Mutations of a nanobody modelled against ribonuclease VapC

The starting design is a 116-residue nanobody (VHH) that meets ribonuclease VapC with all three CDR loops and part of its framework. No experimental measurements are involved; all structures and binding effects are computational predictions. Residues are numbered sequentially along each chain, not by an antibody scheme.

Target sequence: MVKALFDTNILIDYLGGVESARTELGRYDYRAISTISWMEVLVGTSSHDEAAMRAWLSSFDVIALDEAVANRAVTIRQERRIRLPDAIVWASAQVNGLLLVSRNTKDFPATEPGVRVPYQI

Starting nanobody: QVQLQESGGGLVQAGGSLRLSCVASGRISSDSVMVWFRQAPGKERKFVAAIRKEKLYYAESVKGRFTISRDNAKNTVHLQMNSLKPEDTAVYYCHSLDPRPFEEYWGKGTQVTVSS

Backbone model:
Amino acid sequence: MVKALFDTNILIDYLGGVESARTELGRYDYRAISTISWMEVLVGTSSHDEAAMRAWLSSFDVIALDEAVANRAVTIRQERRIRLPDAIVWASAQVNGLLLVSRNTKDFPATEPGVRVPYQI
Amino acid sequence: QVQLQESGGGLVQAGGSLRLSCVASGRISSDSVMVWFRQAPGKERKFVAAIRKEKLYYAESVKGRFTISRDNAKNTVHLQMNSLKPEDTAVYYCHSLDPRPFEEYWGKGTQVTVSS
């Protein structure tokens, strides 16, 4: 049974009505997001919609930016020149043994272990 | 297939109270997010309140006046609406989002009319 962590772009796709994103979310019995993705969705949300968005985000397990994730993110940032927010997303998946699901192939190449690129728009 | 049935709507004077109920006709996970939305004539459907387990969420316009609650044993969600105002007039919809499996359901709505 595969457990997944979704990058922000998959969440935005779903909220925008992209059918492939809905299908992708439905593949997994366990769905997680990083604290970064939680923040990025809420930053883009109007104050009018904030409570609704917080309720929807509560349907995911939110991976905390704890010491283990932070340390791993530092290492990723140093080795790959990935911006720190993306490094935290990747670290959240790696530390917790989760499949990283993202359309961001520049920062998360499909050839990397534990990375899935589920569709293109 | 889950079907959601709302009840408890009606006509009430400003300042009055109503209690809405939403009963599911099939299995709804205790992990589901249960939501109330409302839609006034000619306007977009707007979020009112949501509940998941013990966590409660309210639109600012209803905070302190509305209370959402859930009875998992009876497969029912309630919306207690106090201090009603004419601007609360709308069709109220029940919505279920089950994250495991990822499934969404909508009720057909119940009319609430608040007279001044």

One side of the binder lies along a target helix. Framework residue F47 rests on target A51 and A52, CDR1 residue V33 on A55, and CDR2 residue Y57 on R54 and A55. R52, also in CDR2, lies against target S58 and hydrogen-bonds to its backbone.

CDR3 supplies the rest. P99 touches target S59 and hydrogen-bonds through its backbone to R31, while R100 forms a salt bridge with target D61. F102 sits against target Y14, G26 and R31, and E104 pairs a hydrogen bond to Y14 with a salt bridge to R22. Each candidate is built on, and compared with, the best design so far, called the incumbent.

Carrying R52L, the binder is predicted to be greatly impaired in binding relative to the starting design. The candidate cannot be placed reliably on the target. Leucine's side chain cannot replace arginine's hydrogen bond to the backbone of target S58, which may explain the loss.

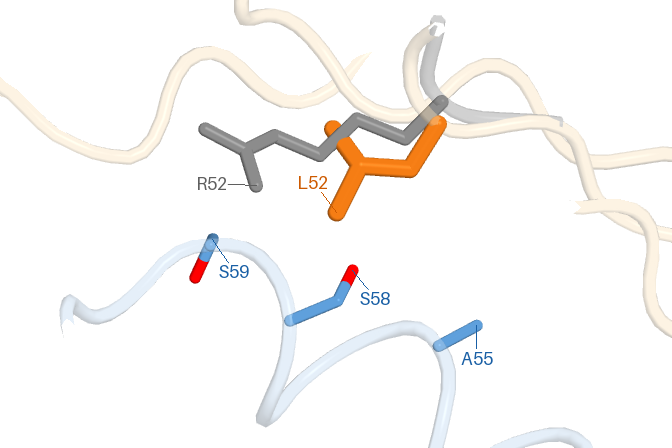
R52L laid onto the earlier pose near target A55, S58 and S59, with the old side chain gray, the new one orange and target residues blue, as in all close-ups. In every panel, a dashed line is a polar contact in that particular model; the text goes by what most predictions agree on, which may be fewer bonds.

With R100V in place, the binder plausibly binds worse, according to the prediction. Its position on the target becomes uncertain. A short, uncharged valine cannot keep the salt bridge to target D61, a possible cause of the decline.

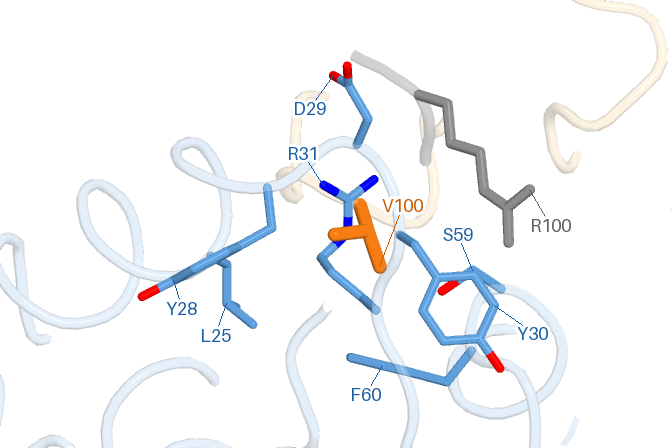
R100V laid onto the earlier pose near target L25, Y28, D29, Y30, R31, S59 and F60.

Incorporating R52N is expected to boost affinity. Asparagine keeps the contact with target S58 and the hydrogen bond to its backbone, and adds one to the serine side chain, although binder P99 loses touch with target S59. A compact amide that can both donate and accept hydrogen bonds appears to suit this serine better than a long arginine does. This candidate becomes the incumbent.

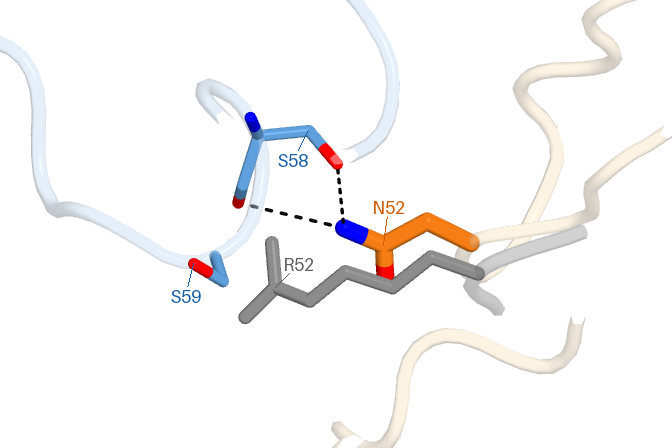
R52N beside target S58 and S59.

With V33M and E104D, the predicted affinity falls sharply. In the incumbent, V33 rests on target S59 and E104 hydrogen-bonds to target Y14. Methionine lies against A55 instead, the shorter aspartate trades Y14 for a salt bridge with R22, and binder F47 gains contact with A55. The new contacts apparently do not compensate for the old, but the cost cannot be assigned to either mutation.

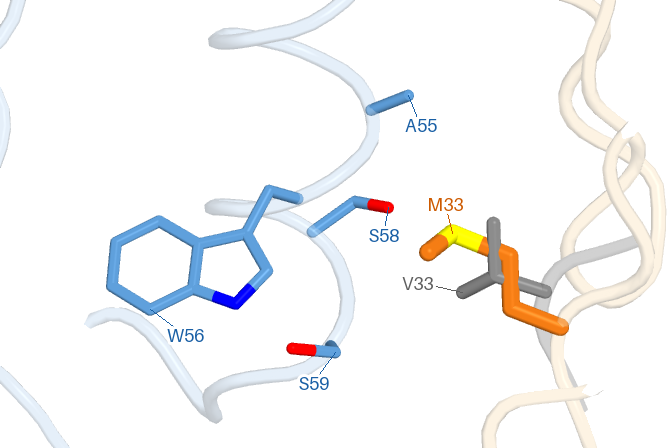
V33M beside target A55, W56, S58 and S59.

Carrying P101N, the binder is much weaker than the incumbent in modelled binding. P101 in CDR3 has no persistent contact with the target, and the asparagine variant finds no dependable binding position. No lost contact explains this, though proline restricts the backbone and may help hold the loop in shape.

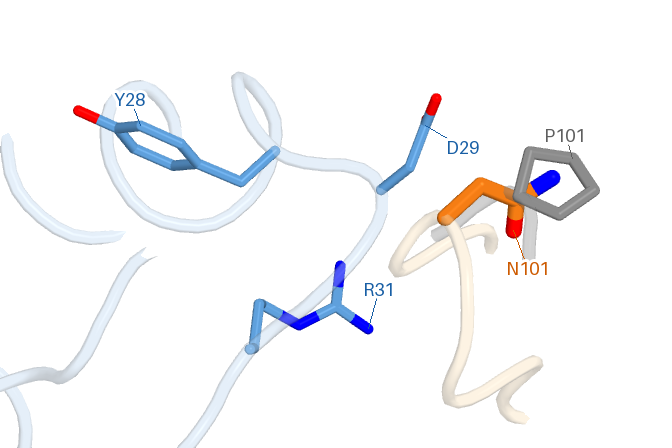
P101N near target Y28, D29 and R31.

With P101N and E103R together, the prediction is that the binder binds better. Neither position previously holds a steady contact. Now the backbone of N101 hydrogen-bonds to target R22, and R103 lies against that same arginine despite their like charges. Binder F102 gains contact with target W56 and F60, while R100 gives up a hydrogen bond it makes in the incumbent to the backbone of target D29.

Since P101N alone is harmful, E103R is what turns the result in this pairing, although it is not tested by itself. Arginines can stack through their flat guanidinium groups, and the pair of mutations may let CDR3 settle with F102 better seated among the target's aromatic residues. Both are carried forward in the new incumbent.

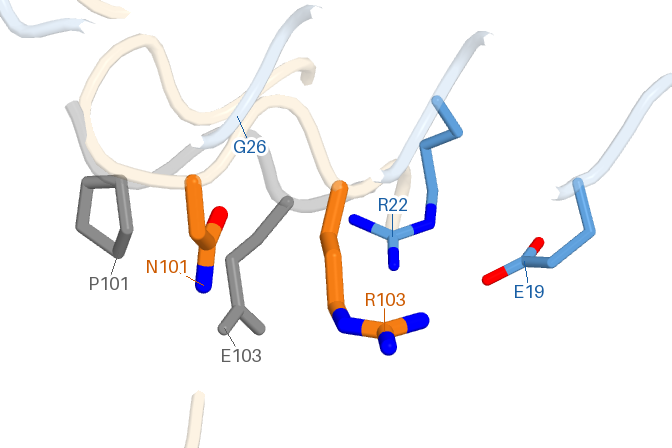
E103R and P101N near target E19, R22 and G26, with the old binder laid onto the new pose.

Incorporating V33E is predicted to reduce affinity greatly. In this incumbent, valine only grazes target A55, S58 and S59. Glutamate makes a hydrogen bond to the backbone of target W56, but binder N52 loses its bond to the backbone of S58. Pressing a charge against the helix probably costs more than the new bond returns, and it seems to disturb the neighbouring CDR2 contact.

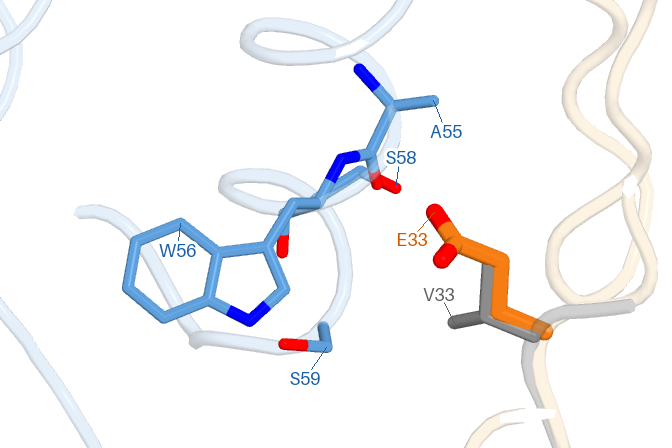
V33E beside target A55, W56, S58 and S59.

With Y57L and N101H, the computed affinity drops steeply. No reliable arrangement of the complex emerges. Leucine removes the ring that covers target R54 and A55, and histidine changes the residue whose backbone bonds to target R22. Either could be responsible, and this candidate does not separate them.

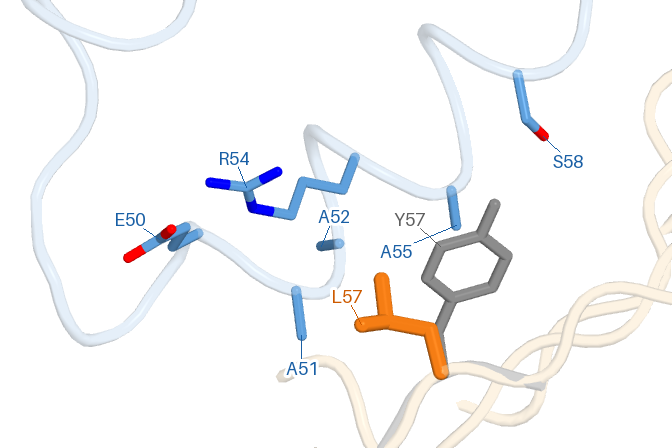
Y57L laid onto the earlier pose near target E50, A51, A52, R54, A55 and S58.

Carrying P99A, the binder is improved in predicted binding. Alanine keeps the same backbone hydrogen bond to target R31, so the contacts do not explain the gain. Removing the proline ring may let CDR3 adopt its bound shape with less strain. P99A joins R52N, P101N and E103R in the incumbent.

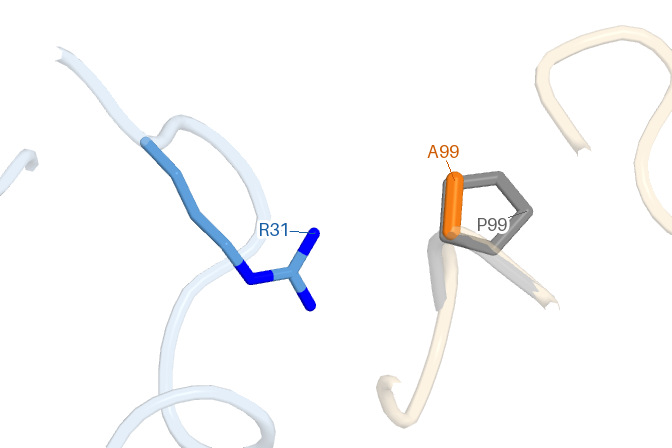
P99A beside target R31.

With N52T in place, the model suggests that the binder binds far worse. Threonine rests on target A55 and makes neither of asparagine's hydrogen bonds to S58. The surrounding interface shifts: binder V33 moves from target S59 to A55, Y57 leaves S58, L97 meets W56, and the backbone of F102 bonds to Y14. Polarity alone is evidently not enough at position 52, where a short, branched side chain may lack the reach or geometry to engage S58.

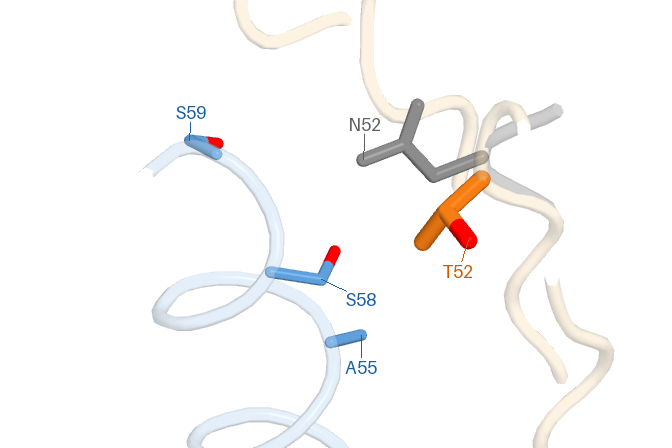
N52T beside target A55, S58 and S59.

Incorporating R100Y is expected to reduce affinity severely. By this stage R100 only brushes target G26 and R31, yet the tyrosine variant has no well-defined place on the target. Such light contacts do not account for the loss. As valine is also unfavorable here, arginine's charge or flexibility may matter even without the original salt bridge.

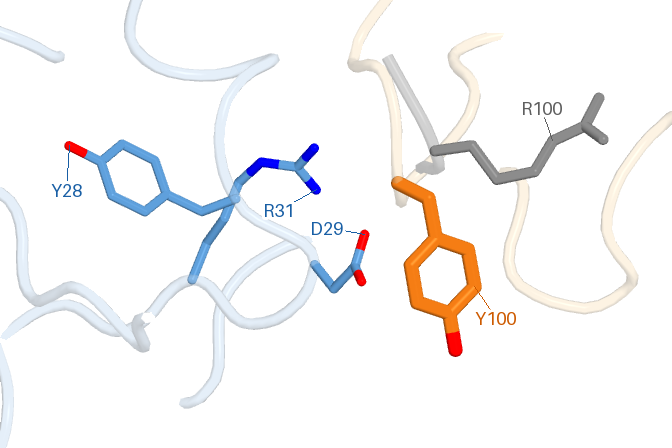
R100Y laid onto the earlier pose near target Y28, D29 and R31.

With Y57M, the modelled affinity falls a long way. The incumbent's tyrosine spans target R54, A55 and S58, whereas the methionine variant cannot be positioned with any certainty. A flexible hydrophobic chain seems a poor substitute for a flat, rigid ring on this helix surface.

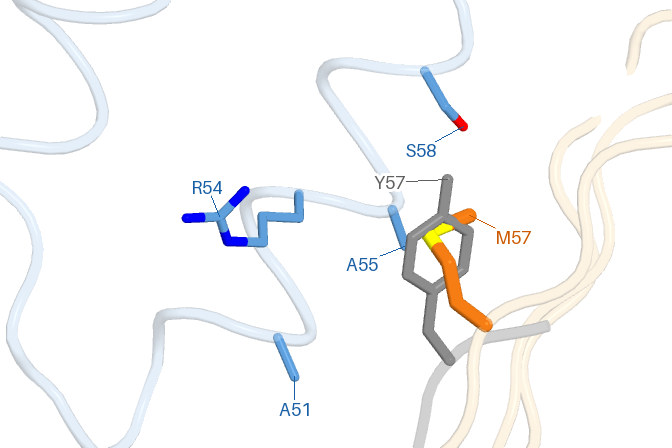
Y57M near target A51, R54, A55 and S58.

Carrying N52D and Y57V, the binder is predicted to be severely impaired. Its docking is unresolved. Aspartate resembles asparagine in shape but lacks the amide donor for a bond to the backbone carbonyl of target S58, and valine is too small to cover R54, A55 and S58 as tyrosine does. Both are plausible liabilities, and their shares are unknown.

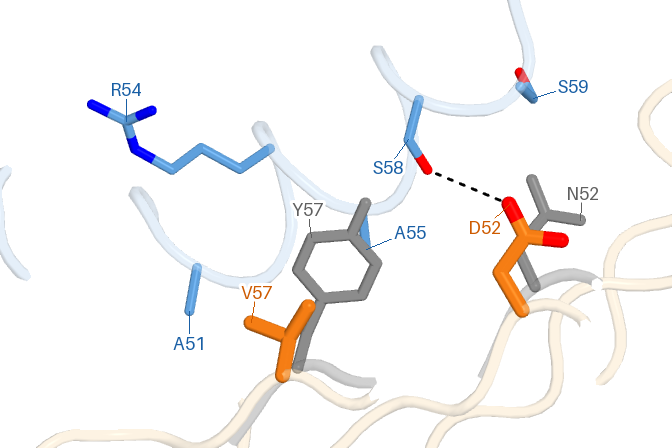
Y57V and N52D near target A51, R54, A55, S58 and S59.

With N52Y in place, the binder is computed to bind much worse. No trustworthy binding mode replaces the one in which asparagine bonds to target S58. Tyrosine has a hydroxyl, but at the end of a bulky ring it probably cannot be aimed at the serine, as the amide or the flexible starting arginine can.

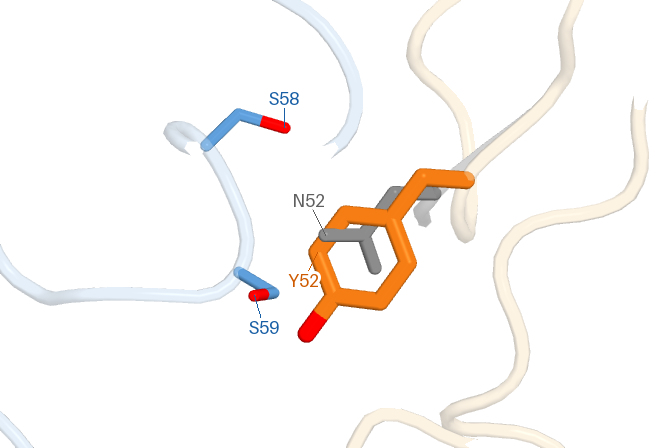
N52Y near target S58 and S59.

Incorporating Y57A is predicted to cut affinity heavily. The binder again lacks a settled position. Alanine removes the ring that lies on target R54, A55 and S58 while adding nothing that could clash, which suggests that the tyrosine itself helps hold the complex together.

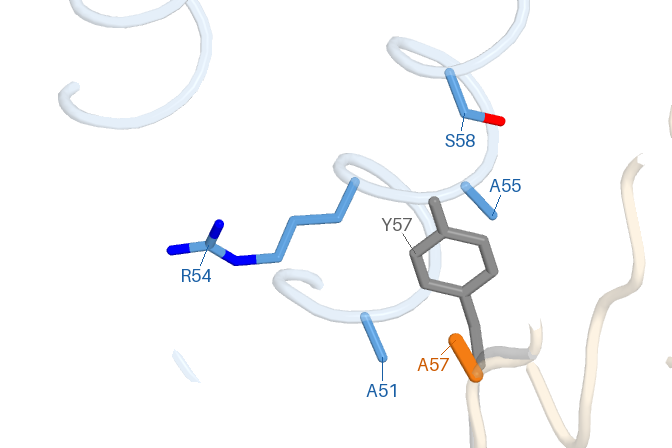
Y57A laid onto the earlier pose near target A51, R54, A55 and S58.

With L97Y, the expected affinity falls markedly. L97 in CDR3 makes only glancing contact with target Y14, W56 and S59, and the tyrosine variant yields no convincing complex. The larger ring may crowd a site that binder F102 already occupies, so light contact need not mean spare room.

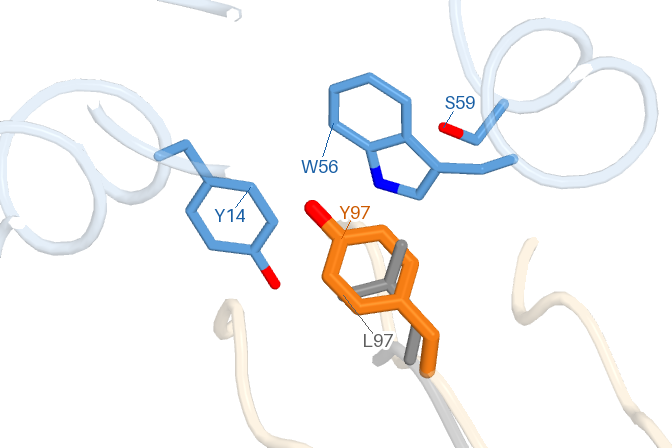
L97Y near target Y14, W56 and S59.

Carrying E104L, the binder is far poorer than the incumbent in predicted binding. Its placement is unreliable. Leucine cannot reproduce glutamate's hydrogen bond to target Y14. The earlier candidate containing E104D also loses that bond, consistent with a need for both length and a polar tip, although it carries V33M as well.

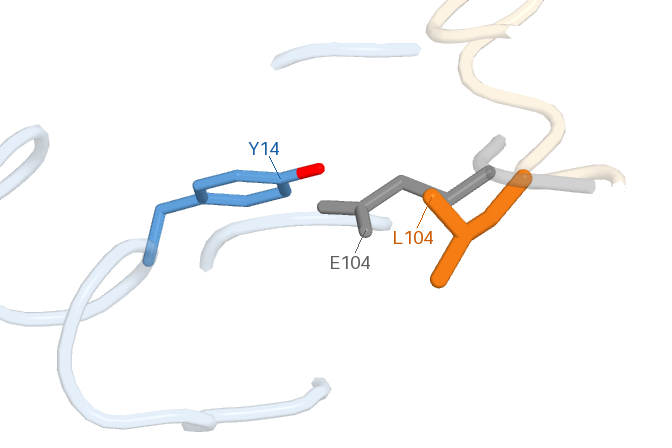
E104L laid onto the earlier pose near target Y14.

The best design overall carries R52N, P99A, P101N and E103R. It is predicted to bind far better than the starting design, and its interface is modelled with confidence.

Final nanobody: QVQLQESGGGLVQAGGSLRLSCVASGRISSDSVMVWFRQAPGKERKFVAAINKEKLYYAESVKGRFTISRDNAKNTVHLQMNSLKPEDTAVYYCHSLDARNFREYWGKGTQVTVSS

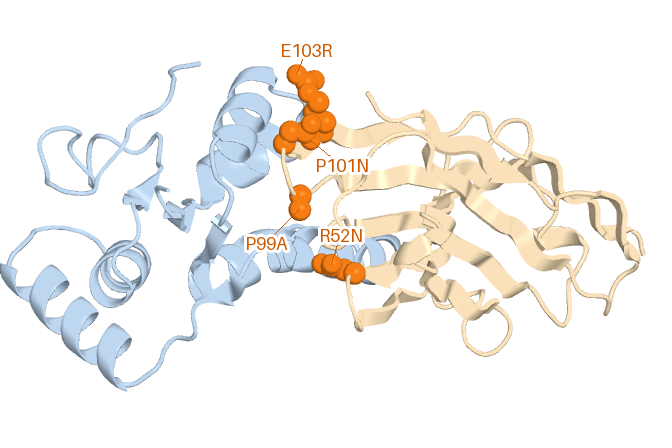
The whole final complex, with the target pale blue, the binder pale orange and the side chains that differ from the start as orange spheres.

Along the target helix from A51 to S59, the predictions favor close-fitting, uncharged binder residues. Asparagine at 52 bonds to both the backbone and side chain of target S58, tyrosine at 57 covers R54, A55 and S58, and a small valine at 33 rests on S59. F47, never varied, covers target A51 and A52.

In CDR3, they favor an arrangement that seats the aromatic F102, also never varied, among target Y14, L25, R31, W56, S59 and F60. Around it, alanine at 99 bonds through its backbone to target R31, N101 and R103 together engage target R22, and glutamate at 104 reaches target Y14. Leucine at 97 and arginine at 100 are best kept despite their slight contacts.

The predictions argue against leucine, threonine or tyrosine at binder position 52, loss of the ring at 57, an acidic residue at 33, a bulky ring at 97, valine or tyrosine at 100, a hydrophobic replacement at 104, and P101N without E103R. Added contacts elsewhere do not make up for weakening the hold on target S58.